The target is an Mnd1 HTH domain-containing protein from Penicillium.

Target sequence: MLSKSAKEELILNHLHATGTCHTLKELERTLPGVASINSIQVKEYIQALVDDSKLRVEKIGSGNWYWSFRSDAQHERARCLDRVQTELEQARKSRAATEAALADETTRRHQETDHAGLDHERETLLGKKAELMADLQTELAGFKDQAQQWTDNLYVLETYLGKLAGGDREMIATVLRECYGEEYVEGEGLQDL

Starting binder: SKKEKEIKKKEELLKILEELIKELKELLKKNKNPHMNMVIRRMIAIAKMEYAATKIEIEQLRQ

A model of the two together, with the target as the first chain:
């Protein structure tokens, strides 16, 4: 049997792993399976974490949003992105090698009479190129979804920062310019994707 | 005290966020994929905003 403190730690670890902002309704659906608690207990556990300053909360629209971005998880995400970048570079190299093989096959056709064998080899190489391109496109689509998720996180943090700053527009604008850099639009904030 | 412990935890977080921002900036420099750049820039913005929020929270605890 897990103590209340142990269940709170499981919840916090889950939120660090997701790296996103969550509504109470969403947490009521997911946390019972994470921490072996009843759905009606979720609010009590979340409030305890907020009271302990382990979880931040902000009201946005009609509901509260909860998050905890732990830097260990963000470092792990950075390492994951580095790994994917390496995989993409290797896929580009494989595509270039396939294209070179296609060019070599084309050169050999001018010197040989066996067109059936060369046509088969060319067809195989073209199929491999198409497969590599499709794999790359699938991975790139995932990054657009991730960028949108992080953008949604930014909007939640902007609201929280505004509350912390007590409506100090100069302070808020200064922070947002620093955070967004070239993507900052004066008076509006983050440039749309 | 409890306040001093919490301030120390937040000061440690600031140090870790500085390291994360540096790591992400290095990744951004070597990356050539524009969609991945969007993700990395958003992560940097999040880390910087967390840094700013944490500094304000420390100031409020010292009051």
């Amino acid at each position: 049997m897990l103590s209340k403190s142990a269940k709170e730690e499981l919840i916090l670890n889950h939120l660090h792993a997701t790296g996103t902002c969550h509504t109470l309704k969403e947490l009521e659906r997911t946390l019972p399976g994470v921490a072996s608690i009843n759905s009606i207990q979720v609010k009590e556990y979340i409030q305890a974490l907020v009271d302990d300053s382990k979880l931040r909360v902000e009201k946005i629209g009609s509901g509260n949003w909860y998050w905890s971005f732990r830097s260990d998880a963000q470092h792990e995400r950075a390492r994951c992105l580095d790994r994917v970048q390496t995989e993409l570079e290797q896929a580009r190299k494989s595509r270039a090698a396939t294209e070179a093989a296609l060019a070599d096959e084309t050169t050999r056709r001018h010197q040989e009479t066996d067109h059936a064998g060369l046509d088969h080899e060319r067809e195989t190489l073209l199929g491999k190129k198409a497969e590599l391109m499709a794999d790359l496109q699938t991975e790139l689509a995932g990054f657009k979804d991730q960028a949108q998720q992080w953008t949604d996180n930014l909007y939640v943090l902007e609201t929280y920062l505004g509350k912390l700053a007590g409506g100090d527009r100069e302070m808020i604008a200064t922070v947002l310019r620093e955070c967004y850099g070239e993507e900052y639009v004066e008076g509006e904030g983050l440039q749309d994707l | 005290s409890k306040k001093e412990k919490e301030i120390k935890k937040k000061e440690e977080l600031l140090k870790i966020l500085e390291e994360l921002i540096k790591e992400l900036k290095e990744l951004l420099k070597k990356n050539k994929n524009p969609h991945m750049n969007m993700v990395i820039r958003r992560m940097i913005a999040i880390a910087k905003m967390e840094y700013a929020a944490t500094k304000i929270e420390i100031e409020q605890l010292r009051q």

All structures and binding outcomes here are computed, and none comes from an experiment.

The first step makes the substitutions L20F and M49L in the binder. Leu20 lies against the target's Gln74 and His75, and Met49 reaches its Leu157, Glu158, Leu176, Cys179 and Tyr180. What the pair does to predicted binding is weaken it, so the starting design remains the current lead. Phe20 keeps the same partners, but Leu49 loses the target's Glu158 and Leu176. A shorter, branched side chain may fill this largely nonpolar pocket less well.

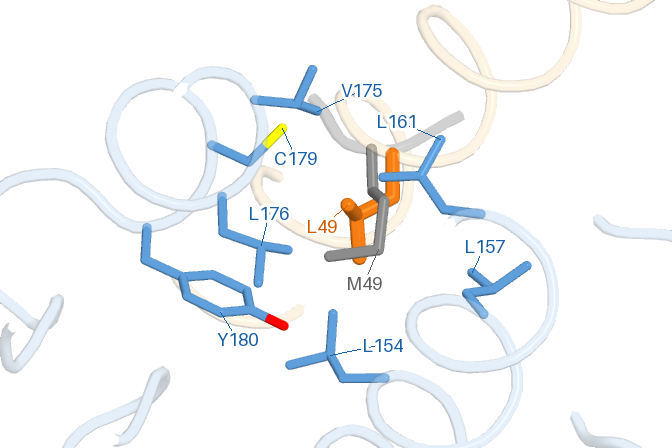
M49L near the target's Leu157, Leu176, Cys179 and Tyr180, with the old side chain gray, the new one orange and target residues blue. Here and below, any dashes link polar atoms that lie close in one sampled model; the description keeps to bonds found in a majority of the models.

Next come E23A, R42E and E50N. Glu23 hydrogen-bonds to the target's His75, and Glu50 forms a salt bridge with its Arg56. Arg42 rests against the target's Trp150, hydrogen-bonds to Thr151 and pairs with Glu183. The binder bearing these substitutions is predicted to fall far short of the current lead. It has no reliable modelled placement, so its contacts are unknown. Putting a negative charge near the target's Glu183 is one plausible cause.

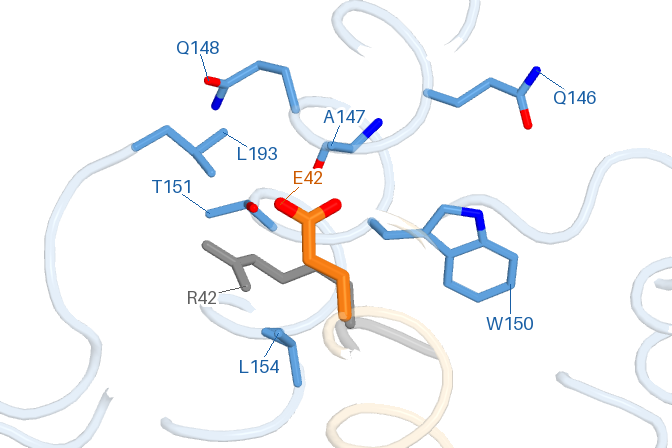
R42E laid onto the earlier design's pose, near the target's Trp150, Thr151 and Leu193.

The third step combines L20F, L27M and E50L. Leu20 meets the target's Gln74 and His75, Leu27 its Leu81 and Asp82, and Glu50 its Arg56 and Phe69. Under these substitutions, computed binding is worse. Phe20 and Met27 only graze the target, while Leu50 touches the target's Phe69 and Leu157 but cannot form a salt bridge. The binder's Lys30 also loses its bridge to the target's Asp82. The added nonpolar contact apparently fails to repay these losses.

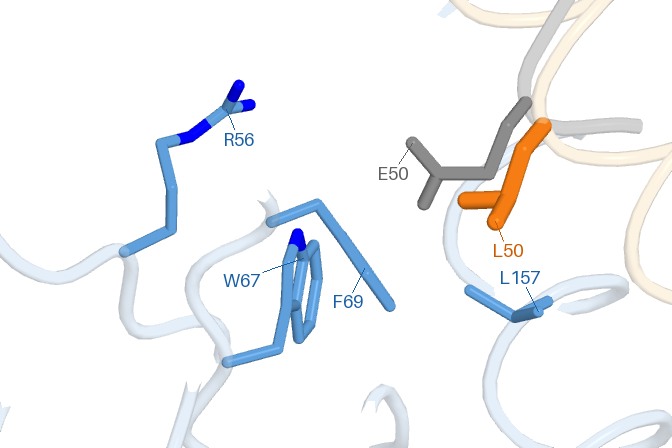
E50L among the target's Arg56, Phe69 and Leu157.

V39E, A45D and E50W follow. Val39 sits among the target's Leu81, Phe143, Gln146 and Ala147, Ala45 against its Leu154, Cys179 and Tyr180, and Glu50 beside its Arg56. Their predicted effect on binding is to weaken it greatly. No dependable complex emerges. Burying carboxylates in mostly nonpolar sites is probably costly, though the bulky tryptophan may contribute.

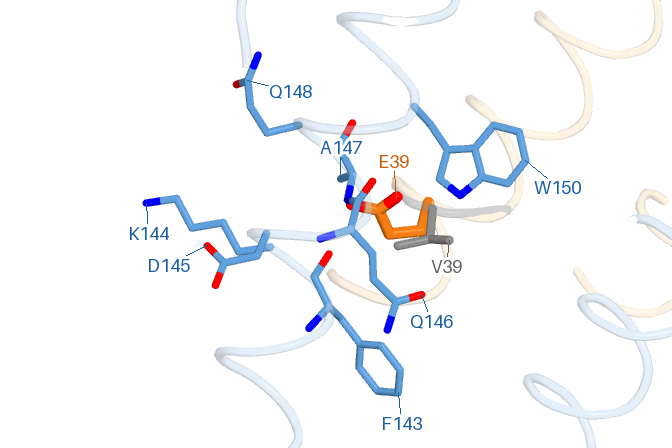
V39E laid onto the earlier design's pose, beside the target's Phe143, Gln146 and Ala147.

The fifth step makes E19R, V39F and R42K. Glu19 only brushes the target's His75, Val39 occupies the site by its Leu81 and Phe143, and Arg42 links its Trp150, Thr151 and Glu183. This binder underperforms the current lead in the prediction. Arg19 stays peripheral, and Phe39 trades the target's Leu81 and Gln146 for Trp150. Lys42 keeps the salt bridge but loses the hydrogen bond to the target's Thr151, which suggests that charge is only part of what arginine supplies.

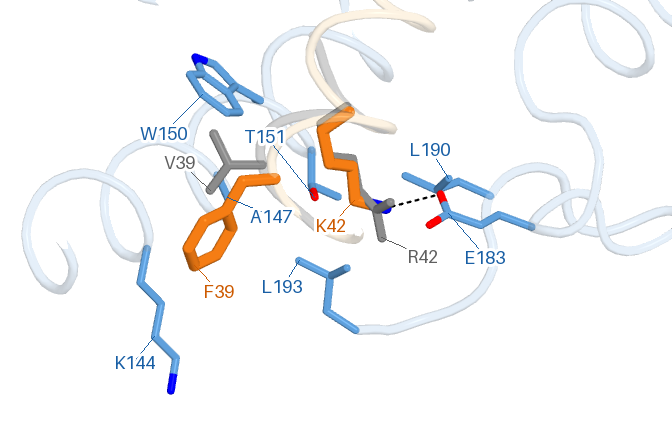
R42K and V39F near the target's Ala147, Trp150, Thr151 and Glu183.

E23Q and K30H alter the binder's first helix. Glu23 hydrogen-bonds to the target's His75, while Lys30 pairs with its Asp82 and bonds to Gln85 through a backbone group. With this pair, modelled binding is worse. Gln23 scarcely reaches the target, and His30 keeps the backbone bond without the salt bridge. Losing these charged groups probably loosens the helix's hold.

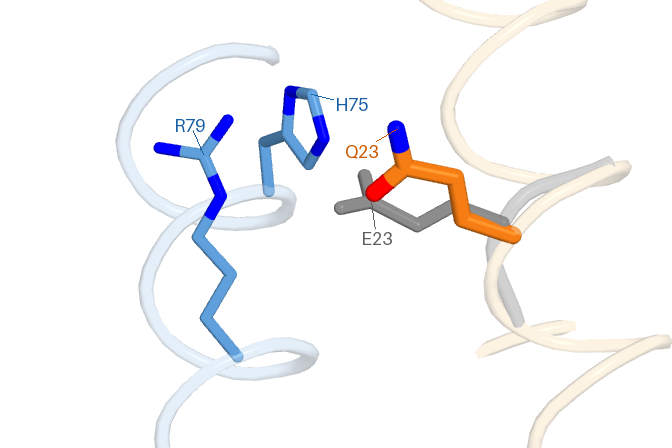
E23Q beside the target's His75 and Arg79.

The seventh step brings L24M, M36K and E50K. Leu24 touches the target's Ala78, Met36 nestles among its Leu81, Val84, Gln85 and Phe143, and Glu50 pairs with its Arg56. What these are expected to do to binding is weaken it. The binder shifts: Met24 makes little contact, Lys36 bonds to the backbone of the target's Thr18, and Lys50 lies against its Ile60 and Leu157. A charge in a nonpolar site and a reversed charge near the target's Arg56 could each drive the move.

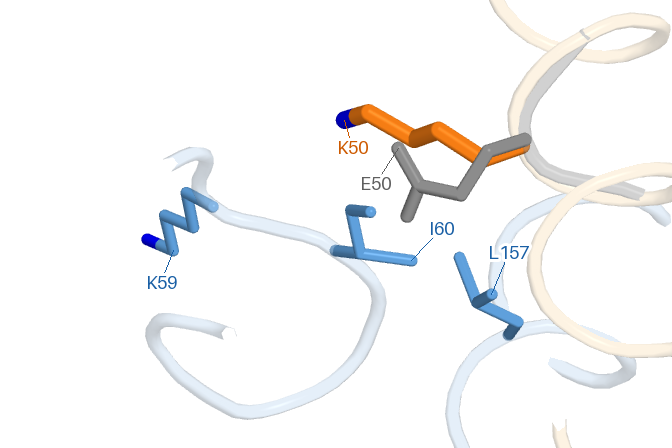
E50K with the old binder laid onto the new pose, near the target's Lys59, Ile60 and Leu157.

M43Q and A53L come next. Met43 contacts the target's Arg77 and Trp150, while Ala53 hardly reaches its Tyr160, Leu161 and Leu164. The binder bearing them is predicted to outperform the current lead and takes its place. Gln43 keeps only the target's Trp150, but Leu53 fits against its Leu157, Tyr160, Leu161 and Leu164. The binder's Arg42 also gains a hydrogen bond to the backbone of the target's Gln191. Filling the nonpolar space at position 53 is a likely benefit, although neither substitution is tested alone.

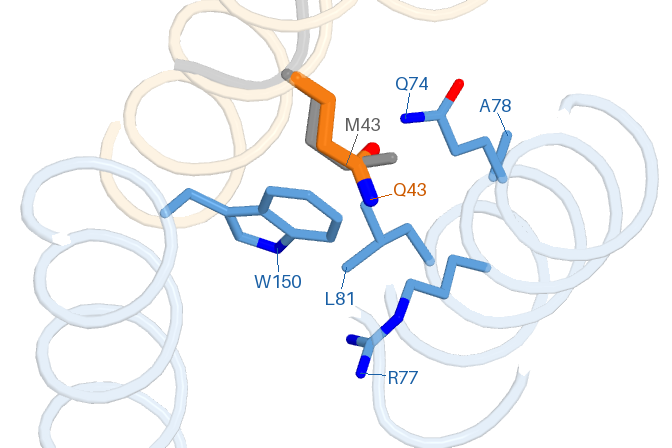
M43Q near the target's Arg77, Leu81 and Trp150.

The ninth step pairs R42H with K48M. Arg42 bonds to the target's Thr151, Glu183 and Gln191, and Lys48 holds its Glu178 by a salt bridge and a backbone hydrogen bond. Under this pair, predicted binding is much worse. The binder cannot be placed with confidence. Both replacements give up a positive charge beside an acidic target residue, which may explain the drop.

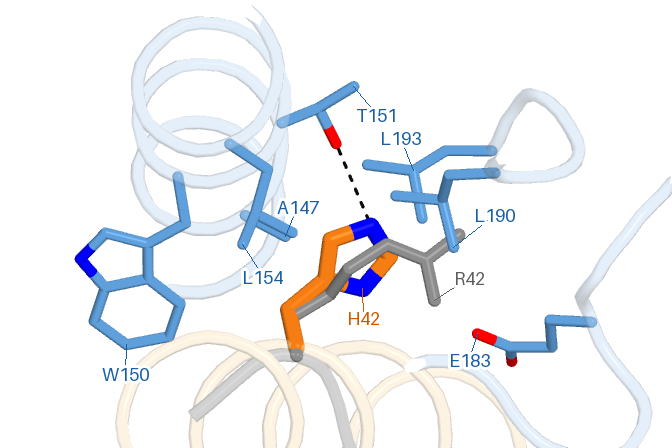
R42H near the target's Trp150, Thr151 and Glu183.

L27K, N33K and I46H are then made together. Leu27 touches the target's Ala78 and Asp82, Asn33 its Leu88, and Ile46 its Phe69, Trp150, Asn153, Leu154 and Leu157. Their computed effect on binding is to strengthen it, and all three pass into the current lead. Lys27 pairs with the target's Asp82 and bonds to the backbone of Ala78. Lys33 pairs with the target's Glu89, despite lying near the like-charged Arg92. His46 keeps its predecessor's partners except Leu154. The new salt bridges plausibly help, but the credit cannot be divided.

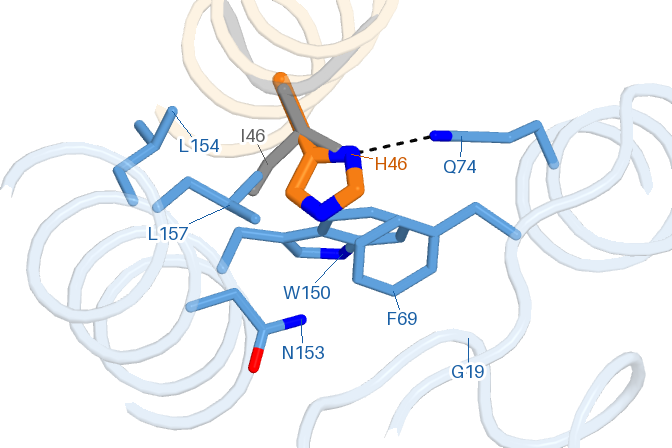
I46H among the target's Phe69, Trp150, Asn153 and Leu157.

The eleventh step applies M36T, R41Y and Q43M. Met36 lies against the target's Leu81, Gln85 and Phe143, Arg41 pairs with its Glu183, and Gln43 touches its Trp150. This variant is expected to bind less well than the current lead. Thr36 reaches only the target's Phe143, and Tyr41 stays by its Glu183 without a salt bridge. These losses seem to outweigh the contacts Met43 makes with the target's Arg77 and Ala78.

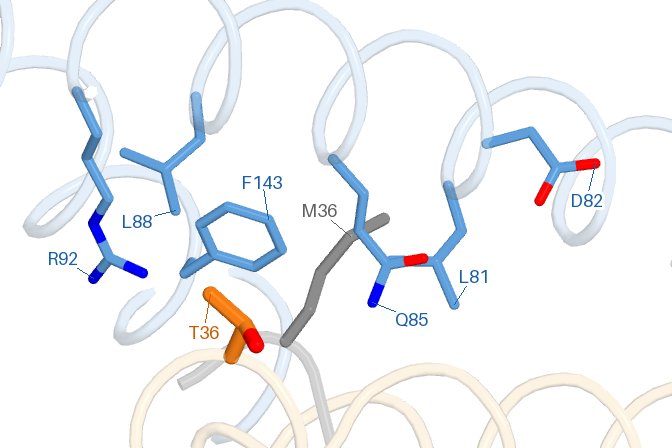
M36T near the target's Leu81, Gln85 and Phe143.

R42L, A45S and A52K follow. Arg42 holds its polar network around the target's Thr151 and Glu183, Ala45 meets its Leu154 and Tyr180, and Ala52 skims its Val175. Under these substitutions, modelled binding is far worse. The binder moves, and Leu42 keeps only the target's Ala147 and Trp150. Ser45 bonds to the backbone of the target's Cys179 and Lys52 pairs with its Glu178, yet these gains apparently cannot replace the arginine's network.

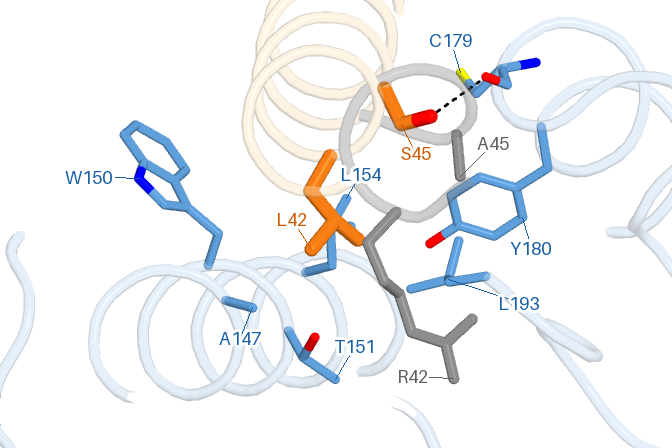
R42L and A45S near the target's Trp150, Leu154, Cys179 and Tyr180.

The thirteenth step makes R41F, R42V and A45E. Both arginines pair with the target's Glu183, and Ala45 sits against its Leu154 and Tyr180. What this does to predicted binding is weaken it sharply. No trustworthy bound arrangement is found. Removing both positive charges while adding an acid at a nonpolar site probably suits this region poorly.

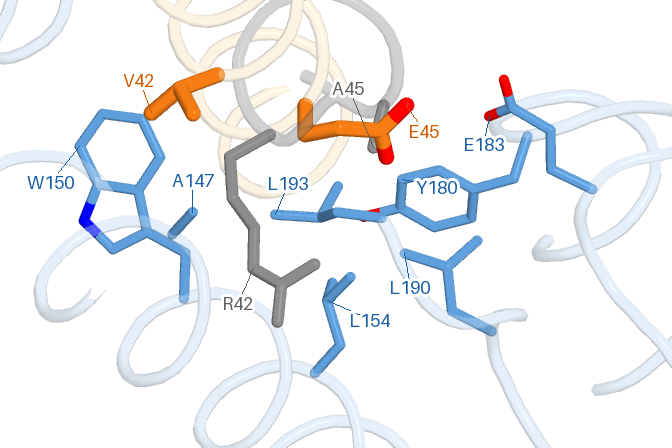
R42V and A45E near the target's Trp150, Leu154, Tyr180 and Glu183.

Next are L20E, H46F and L53I. Leu20 touches the target's Gln74, His46 its Phe69, Trp150, Asn153 and Leu157, and Leu53 its Leu157, Tyr160 and Leu161. The binder bearing them is predicted to perform much like the current lead, which is kept. Glu20 makes almost no contact, Phe46 exchanges the target's Phe69 for Leu154, and Ile53 retains the same partners. These positions seem to tolerate such swaps, though gains and losses could be cancelling.

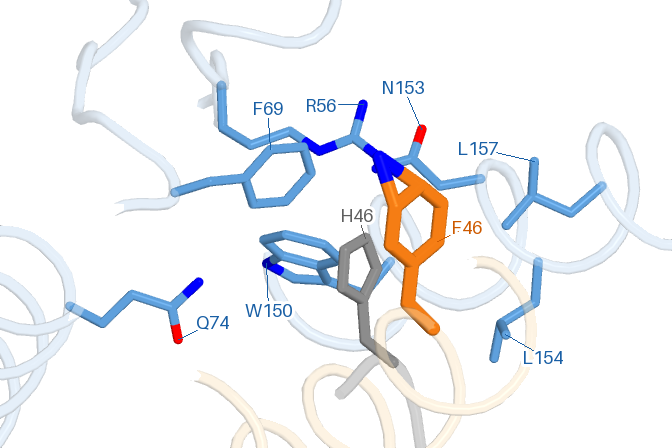
H46F among the target's Phe69, Trp150, Asn153, Leu154 and Leu157.

The fifteenth step combines L24M, R41Y and R42H. Leu24 just reaches the target's Ala78, while Arg41 and Arg42 both pair with its Glu183. With these substitutions, computed binding is far worse. Met24 settles against the target's Ala78 and Tyr41 bonds to the backbone of its Tyr180, but His42 keeps only Trp150 and Leu190. The lost salt bridges and the lost hydrogen bonds of Arg42 are the likely cost.

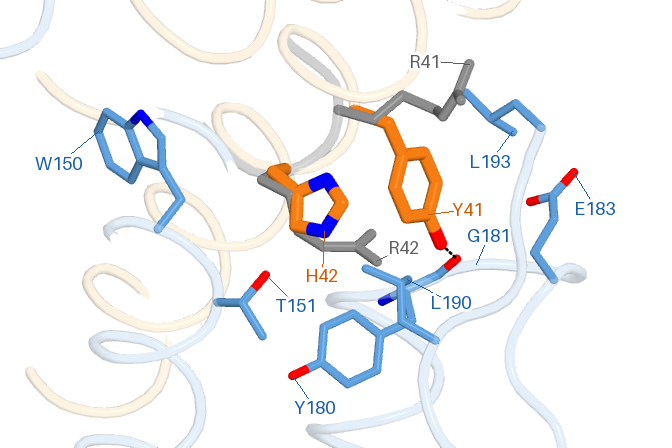
R42H and R41Y near the target's Trp150, Tyr180, Glu183 and Leu190.

K27L and K32L follow. Lys27 bonds to the target's Asp82 and the backbone of its Ala78, whereas Lys32 has no lasting partner. Their expected effect on binding is to weaken it. Leu27 touches the target's Asp82 without either polar bond, and Leu32 meets its Gln85. The binder's Lys30 takes over the bridge to Asp82, apparently without making up the difference. This fits a useful role for Lys27 but does not isolate it.

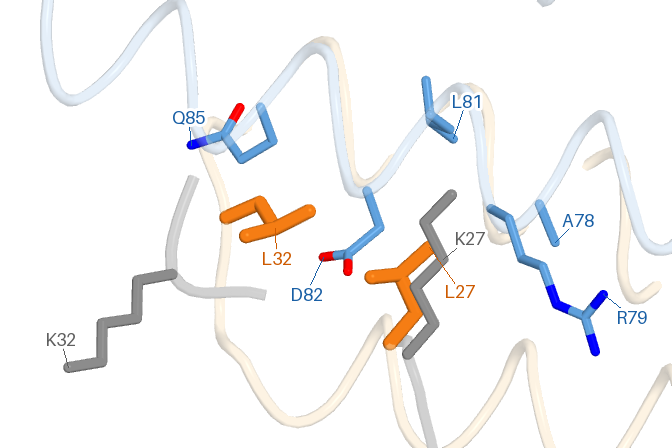
K27L and K32L near the target's Ala78, Asp82 and Gln85.

The seventeenth step makes H46F, E50D and L53R. His46 lies by the target's Phe69 and Trp150, Glu50 touches its Phe69, and Leu53 rests among its Leu157, Tyr160 and Leu161. This binder is predicted to underperform the current lead. Its position shifts, Asp50 makes only faint contact, and Arg53 keeps just the target's Tyr160. Phe46 has the same partners as in the fourteenth step, so the shorter acid or the charge in a nonpolar patch is the likelier cause.

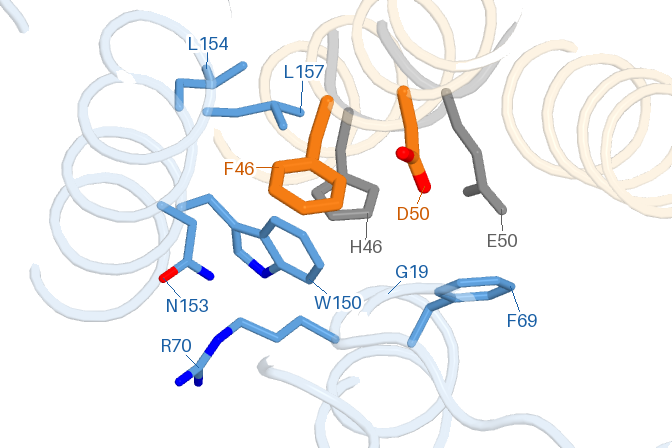
H46F and E50D near the target's Phe69, Trp150 and Leu157.

The best design overall carries L27K, N33K, M43Q, I46H and A53L. It is predicted to bind far better than the starting design, with a confidently modelled interface.

Final binder: SKKEKEIKKKEELLKILEELIKELKEKLKKNKKPHMNMVIRRQIAHAKMEYALTKIEIEQLRQ

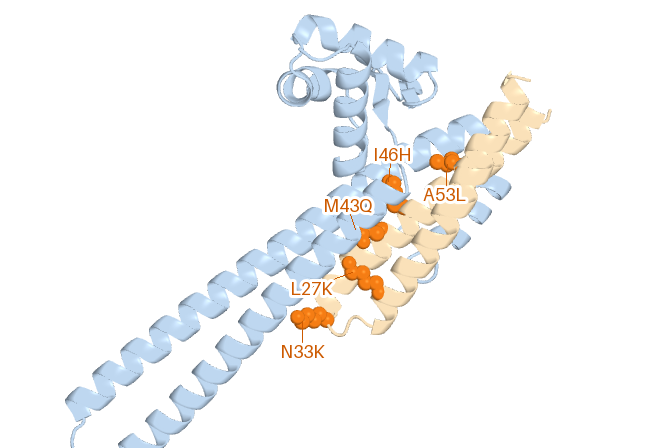
The whole final complex, with the target pale blue, the binder pale orange and side chains that differ from the start as orange spheres.

The predictions favor a binder whose second helix carries most of the interface. The clearest preference is for Arg42, which lies against the target's Trp150 and bonds to Thr151, Glu183 and Gln191. Every variant replacing it fares worse, the lysine variant least so, although all carry other substitutions. Nonpolar side chains suit the surrounding sites: Met36 and Val39 by the target's Leu81 and Phe143, a small Ala45 and a long Met49 by its Leu154 and Tyr180, and leucine or isoleucine at 53 by its Leu157, Tyr160 and Leu161. Position 46 appears to accept histidine or phenylalanine.

Around this core, the predictions favor the binder's Lys27, Lys33, Arg41 and Lys48 facing the target's Asp82, Glu89, Glu183 and Glu178, respectively, and they support keeping glutamate at binder positions 23 and 50. They argue against charges at positions 36, 39, 45 and 53, and against trading the binder's salt bridges for extra nonpolar contact.